Editing a nanobody against MafB

The starting design was a 124-residue nanobody directed at the bacterial protein MafB, possibly just one domain of it. It sat with CDR3 along a target strand and CDR2 against a neighbouring helix. These structures and all the outcomes below were computed, so experiments might show something different. Numbering runs sequentially along each chain and follows no antibody scheme.

Target: MPEKTVVNQPVGLGSTGRTIPNNLNEKLAMEQALSNPAVGRSLDIPMTDSRWPASDGWVKMSQNINGIEIHYLRNTNTGAVDDFKFK

Starting design: QVQLQQSGGGLVQAGGSLRLSCAASGRTSSIQTTGWFRQAPGKEREFVGGIIWFNGSTTYADSVRGRFTISRDDAKATVYLQMNSLKPEDTAVYYCATTERLTKNYPESRFDIWGQGTQVTVSS

In CDR3, the binder's L102 and N105 made backbone hydrogen bonds with the target's stretch from V81 to F84, while its R101 and R110 formed salt bridges with the target's D82. In CDR2, I52, F54 and N55 rested on the target helix carrying K27, M30, E31 and L34. In CDR1, Q32 touched the target's T19. Each variant was built on the best design so far, called the template.

The first variant, F to I at position 54 with D to L at position 112, was predicted to bind less tightly than the template. F54 had covered the target's K27, M30, E31 and L34, whereas D112 in CDR3 had no steady contact. The variant could not be placed reliably, so its new contacts were unknown. Isoleucine, which branches close to the backbone, may have fitted the helix poorly.

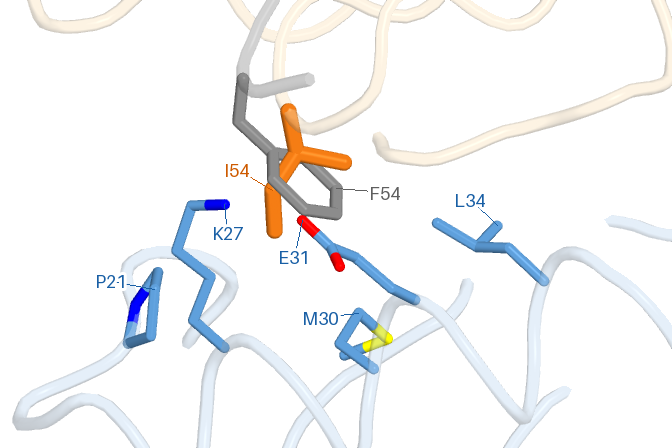
F to I at position 54 beside the target's K27, M30, E31 and L34, with the old side chain gray, the new one orange and target residues blue. Only one of the repeated predictions is pictured each time, with dashes for its possible hydrogen bonds; only those that persist from model to model count as bonds in the text.

With L to F at position 102, K to S at position 104 and R to K at position 110, the target was expected to be held more weakly. L102 had nestled among the target's T19, M30 and F84, and K104 had hydrogen-bonded to the backbone of the target's L34. No dependable structure emerged. Phenylalanine may have been too bulky, and lysine may not have reproduced R110's twin grip on the target's D82 and R51 backbone.

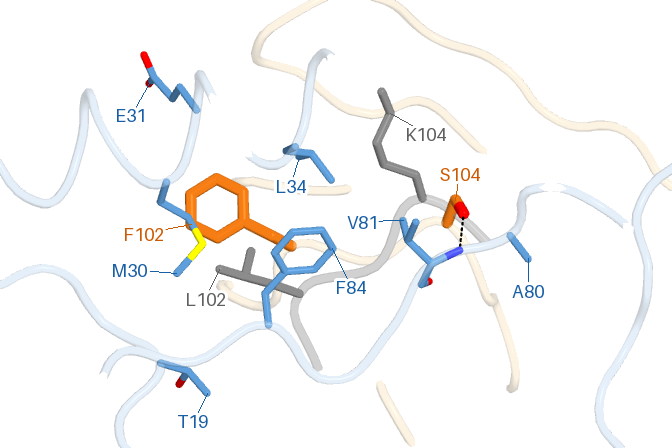
L to F at position 102 and K to S at position 104, near the target's T19, M30, L34 and F84.

Combining F to N at position 54, R to L at position 101 and R to P at position 110 seemed strongly unfavorable to predicted binding. Both arginines that had paired with the target's acidic D82 were gone, and a polar group replaced the ring on the helix. The binding mode was unresolved, but lost charge pairing was a plausible cause.

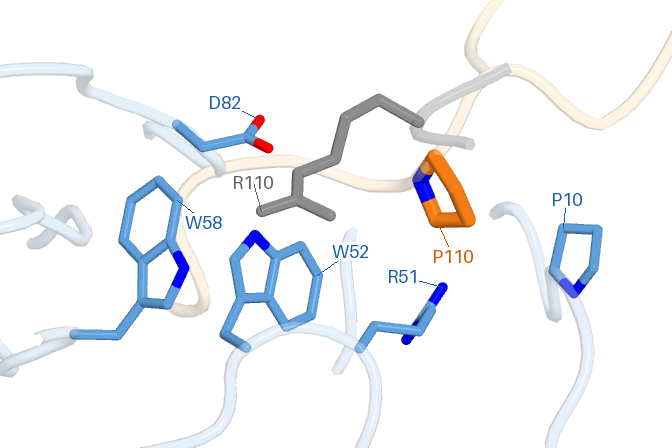
R to P at position 110, laid onto the template's pose, near the target's R51, W52 and D82.

The variant with R to N at position 27, R to A at position 101 and L to K at position 102 bound far less tightly in the prediction, and its position was uncertain. The binder's R27, in CDR1, had only grazed the target's L13. The other edits probably mattered more: alanine could not replace R101's salt bridge, and lysine brought charge to a largely nonpolar site.

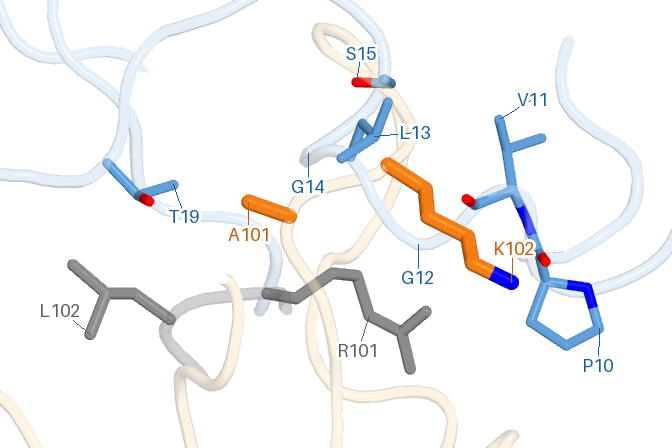
L to K at position 102 and R to A at position 101, laid onto the template's pose, near the target's G14, S15 and T19.

Adopting F to L at position 54, N to F at position 55 and L to R at position 102 was predicted to loosen the hold greatly. F54 and N55 had both touched the target's E31. With no trustworthy placement the edits could not be separated, although a charged arginine beside the target's M30 and F84 was a likely liability.

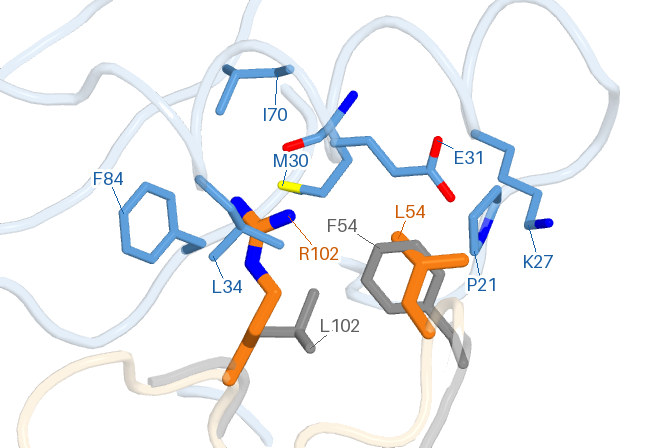
L to R at position 102 and F to L at position 54, laid onto the template's pose, near the target's M30, L34 and F84.

The pairing of N to G at position 55 and K to L at position 104 appeared unfavorable to modelled binding. No clear arrangement was found. Glycine removed the side chain that had met the target's E31, and leucine lacked the amine with which K104 had presumably reached the L34 backbone near the end of the target helix.

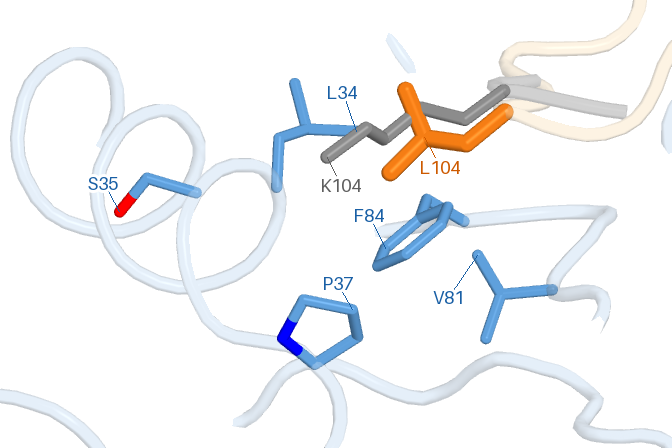
K to L at position 104, near the target's L34, S35 and V81.

Next, F to I at position 54 with E to F at position 100 gave a variant predicted to bind far less tightly. E100, in CDR3, had lain against the target's L13. An aromatic ring might seem a natural partner for leucine, but the complex was poorly defined, and the old contacts did not explain so large a loss.

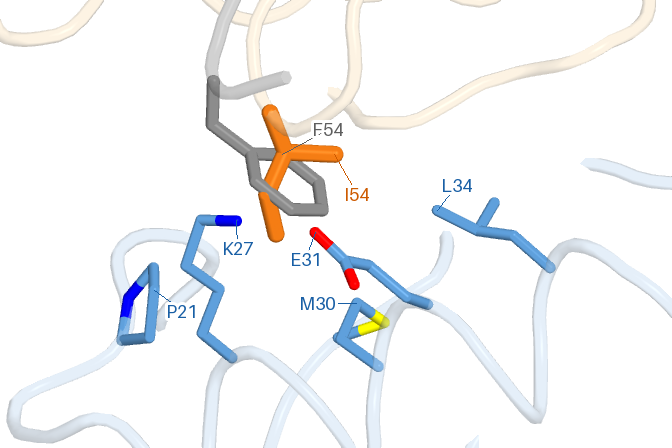
F to I at position 54, near the target's P21, K27, M30, E31 and L34.

With N to R at position 55, L to F at position 102 and N to R at position 105, the computed hold was much weaker. N105 had sat against the target's A80 and D82. Arginines near the target's E31 and D82 offered complementary charge, yet no convincing fit resulted, perhaps because all the new side chains were larger than those they replaced.

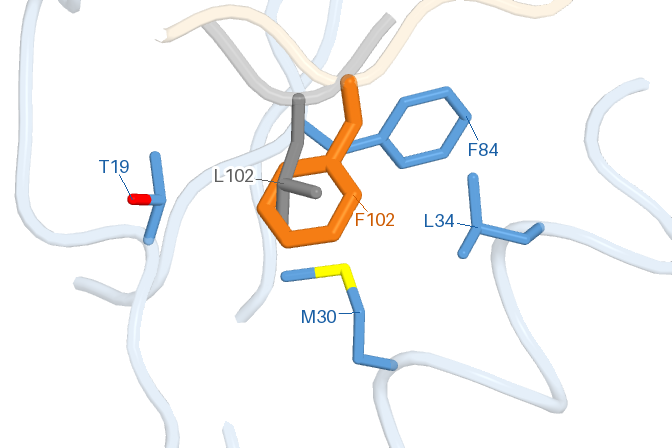
L to F at position 102, among the target's T19, M30, L34 and F84.

Introducing Q to F at position 32 and K to G at position 104 looked very unfavorable in the prediction, which left the binder's placement in doubt. Q32 had offered a polar partner to the target's T19. Glycine gave up K104's side-chain contact with the target's L34 and may also have made CDR3 floppier.

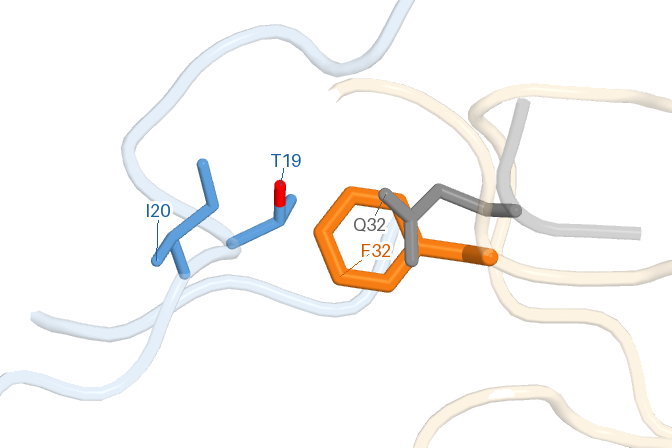
Q to F at position 32, beside the target's T19 and I20.

The variant carrying F to I at position 54 and R to K at position 101 was predicted to bind less tightly, with no reliable geometry. Lysine kept the positive charge but lacked the flat guanidinium group of R101, which had lain by the target's W52 and paired with D82. Either that or the isoleucine on the helix could have been responsible.

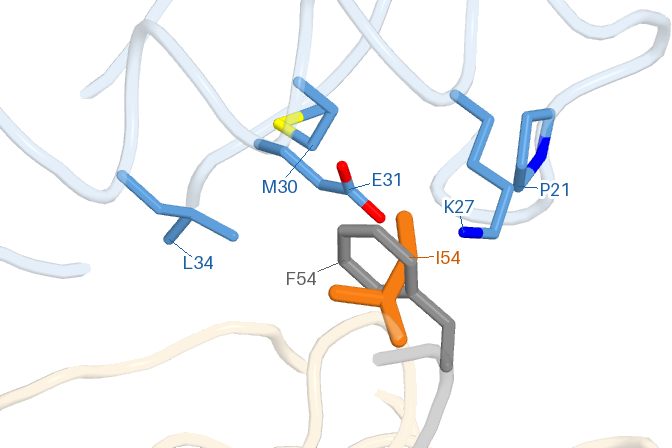
F to I at position 54, facing the target's K27, M30, E31 and L34.

With E to P at position 100, L to I at position 102 and N to D at position 105, the target was expected to be held far more tightly. I102 kept leucine's contacts and backbone hydrogen bonds while also reaching the target's L34. P100 rested on the target's G14 instead of L13, which the binder's D112 now touched. D105 still met the target's A80 and bonded to the V81 backbone, though no longer through its own backbone, and the binder's T103 lost its hydrogen bond to D82. Proline may have stiffened the loop and isoleucine improved the fit, but neither was tested alone. All three edits entered the template.

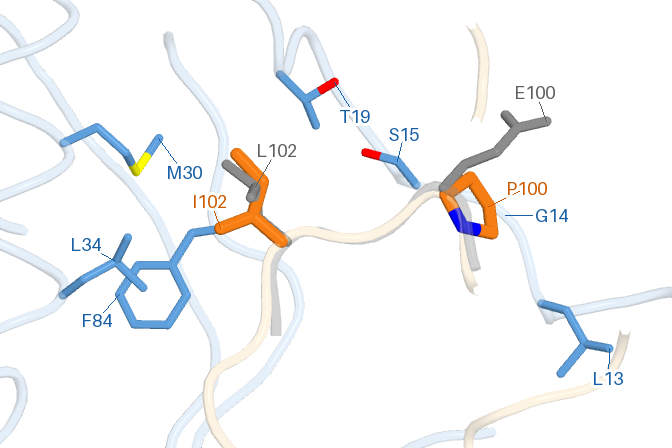
L to I at position 102 and E to P at position 100, near the target's L13, G14, M30, L34 and F84.

Placing R to K at position 27 and I to L at position 102 in this template seemed highly unfavorable to predicted binding. The binder's residue 27 lost a faint touch on the target's Q9, and its R101 gained contact with L13. Leucine met the same target residues as isoleucine and kept the backbone hydrogen bonds. The contacts therefore did not explain the drop, though it hinted that side-chain shape mattered at 102.

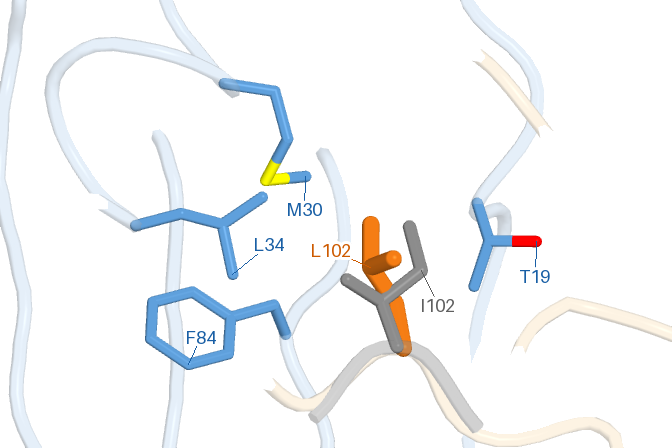
I to L at position 102, among the target's T19, M30, L34 and F84.

The variant with F to L at position 54 and P to T at position 107 was predicted to bind far more tightly. L54 retained the target's P21, K27 and M30 but let go of E31 and L34. Position 107, in CDR3, had no steady contact before or after. Elsewhere, the binder's T103 regained its hydrogen bond to the target's D82, and its K104 and D105 both paired backbone to backbone with V81, replacing D105's earlier bond. R101 lay less closely against D82 but kept the salt bridge. A smaller residue on the helix, or a loop freed from proline, may have let CDR3 settle along the strand. Both edits were carried forward.

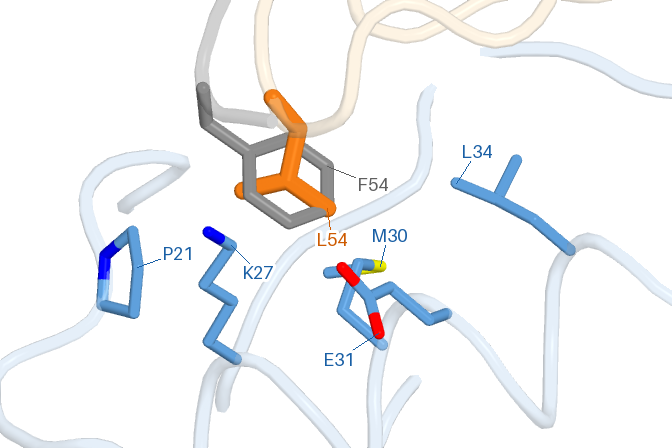
F to L at position 54, beside the target's P21, K27, M30, E31 and L34.

Taking L to T at position 54, T to N at position 103 and R to K at position 110 was expected to weaken the hold sharply. T103 had hydrogen-bonded to the target's V81 backbone and D82, while R110 had engaged R51, W52 and D82. The new interface could not be established, but even similar polar groups may have missed the geometry of that network.

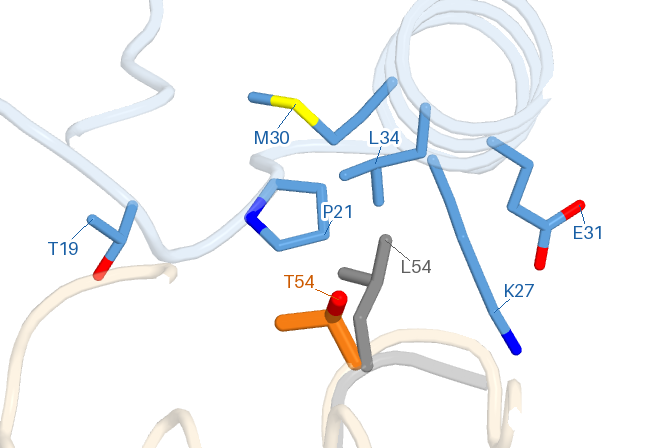
L to T at position 54, laid onto the template's pose, near the target's P21, K27 and M30.

Together, I to M at position 52, L to T at position 54 and T to I at position 103 appeared very unfavorable to computed binding, and no firm placement followed. I52 had leaned on the target's L34. Threonine offered the helix less nonpolar surface than L54, and isoleucine at 103 had no hydroxyl for hydrogen bonding. Any of these changes could have contributed.

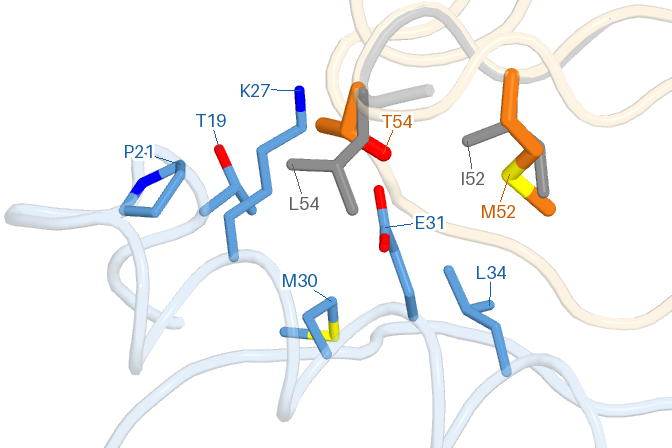
L to T at position 54 and I to M at position 52, laid onto the template's pose, near the target's K27, M30 and L34.

The variant with L to E at position 54 and R to V at position 101 bound far less tightly in the model, with an uncertain orientation. R101 had stretched past the target's G14, S15, W52 and D83 and paired with D82. Valine had neither that reach nor that charge, and glutamate probably suited the target's P21 and M30 poorly.

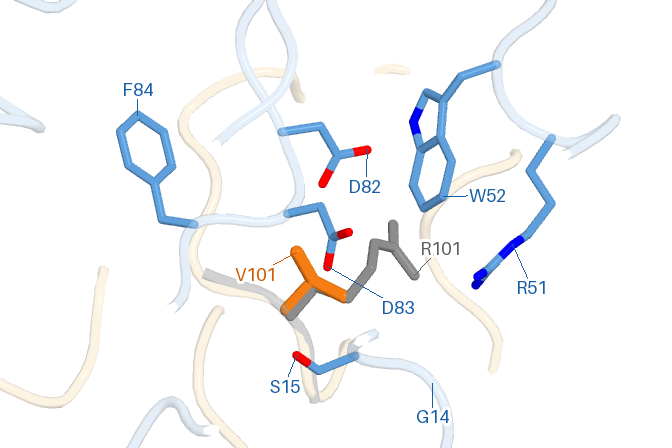
R to V at position 101, laid onto the template's pose, near the target's G14, S15, W52 and D82.

With I to V at position 102 and K to F at position 104, the predicted hold was again much weaker. The shorter V102 lost the target's M30. F104 touched the target's L34, V81 and F84 and kept the backbone pairing with V81, but lost lysine's hydrogen bond to L34. The binder's R101 also came away from the target's G14, S15 and D83. The added nonpolar contact apparently did not repay these losses.

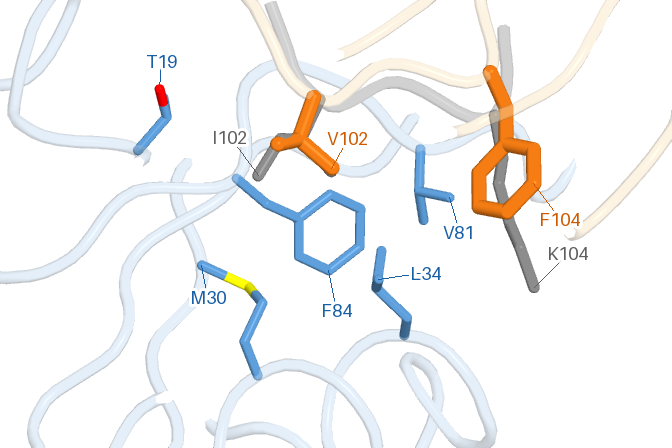
I to V at position 102 and K to F at position 104, near the target's M30, L34, V81 and F84.

The combination of R to I at position 101, I to T at position 102 and R to K at position 110 seemed strongly unfavorable to predicted binding. No credible complex was obtained. Both arginines serving the target's D82 were replaced, and a small polar residue took the place of the isoleucine between M30, L34 and F84, probably filling it less well.

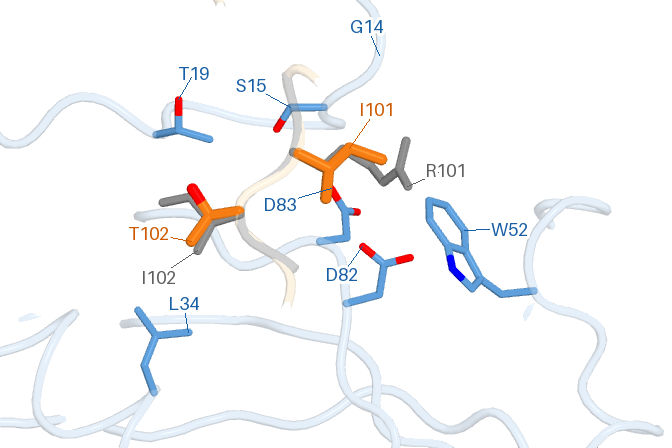
R to I at position 101 and I to T at position 102, laid onto the template's pose, near the target's T19, L34, W52 and D82.

The variant with I to V at position 52, R to Y at position 101 and D to T at position 105 was predicted to bind far less tightly. V52 only brushed the target's L34. Y101 kept arginine's neighbours and hydrogen-bonded to the target's R51 and G14 backbone, but the salt bridge with D82 vanished. T105 added a bond to the target's V81 backbone and lost W58 and A80. The binder's T103 lost its own bond to V81, while L54 gained the target's E31. Relieving the like-charge pairings, R101 with R51 and D105 with D82, seemingly could not offset the losses.

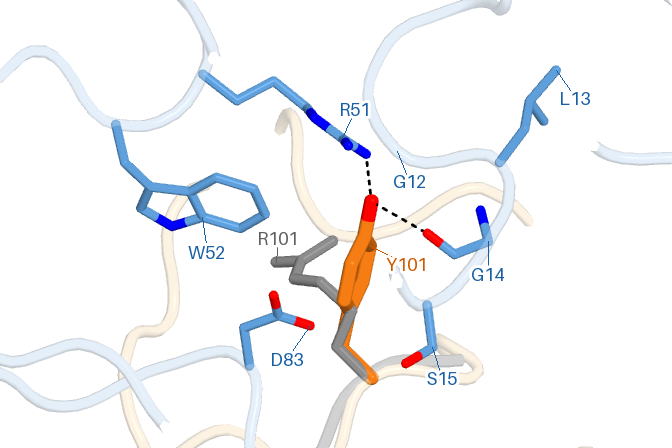
R to Y at position 101, near the target's G14, S15, R51, W52 and D83.

The best design overall thus carried F to L at position 54, E to P at position 100, L to I at position 102, N to D at position 105 and P to T at position 107. It was predicted to bind far more tightly than the start, with a confidently modelled interface.

Final design: QVQLQQSGGGLVQAGGSLRLSCAASGRTSSIQTTGWFRQAPGKEREFVGGIIWLNGSTTYADSVRGRFTISRDDAKATVYLQMNSLKPEDTAVYYCATTPRITKDYTESRFDIWGQGTQVTVSS

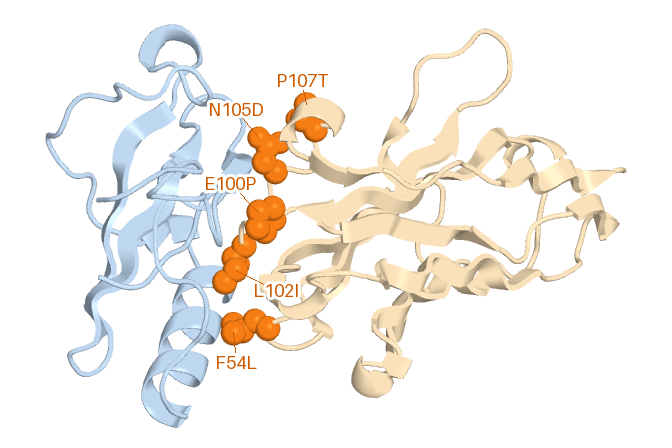
The whole final complex, with the target pale blue, the binder pale orange and side chains that differ from the start as orange spheres.

Because edits always came in groups, preferences at single positions remained inferences. The predictions favored a CDR3 whose backbone paired with the target's V81, D83 and F84 through binder positions 102, 104 and 105. Around the target's D82, they favored arginines at 101 and 110 and a threonine hydroxyl at 103. They favored medium aliphatic side chains on the nonpolar surface: isoleucine at 102 among the target's T19, M30, L34 and F84, isoleucine at 52 on L34, and leucine at 54 by P21 and M30. Lysine at 104 suited the target's L34 backbone, while P100, D105 and T107 belonged to the best loop without individually proven roles.

The predictions argued against charged, aromatic or undersized residues at 102, against polar residues or isoleucine at 54, and against replacing K104, T103 or either arginine at the target's D82, even with a close chemical relative.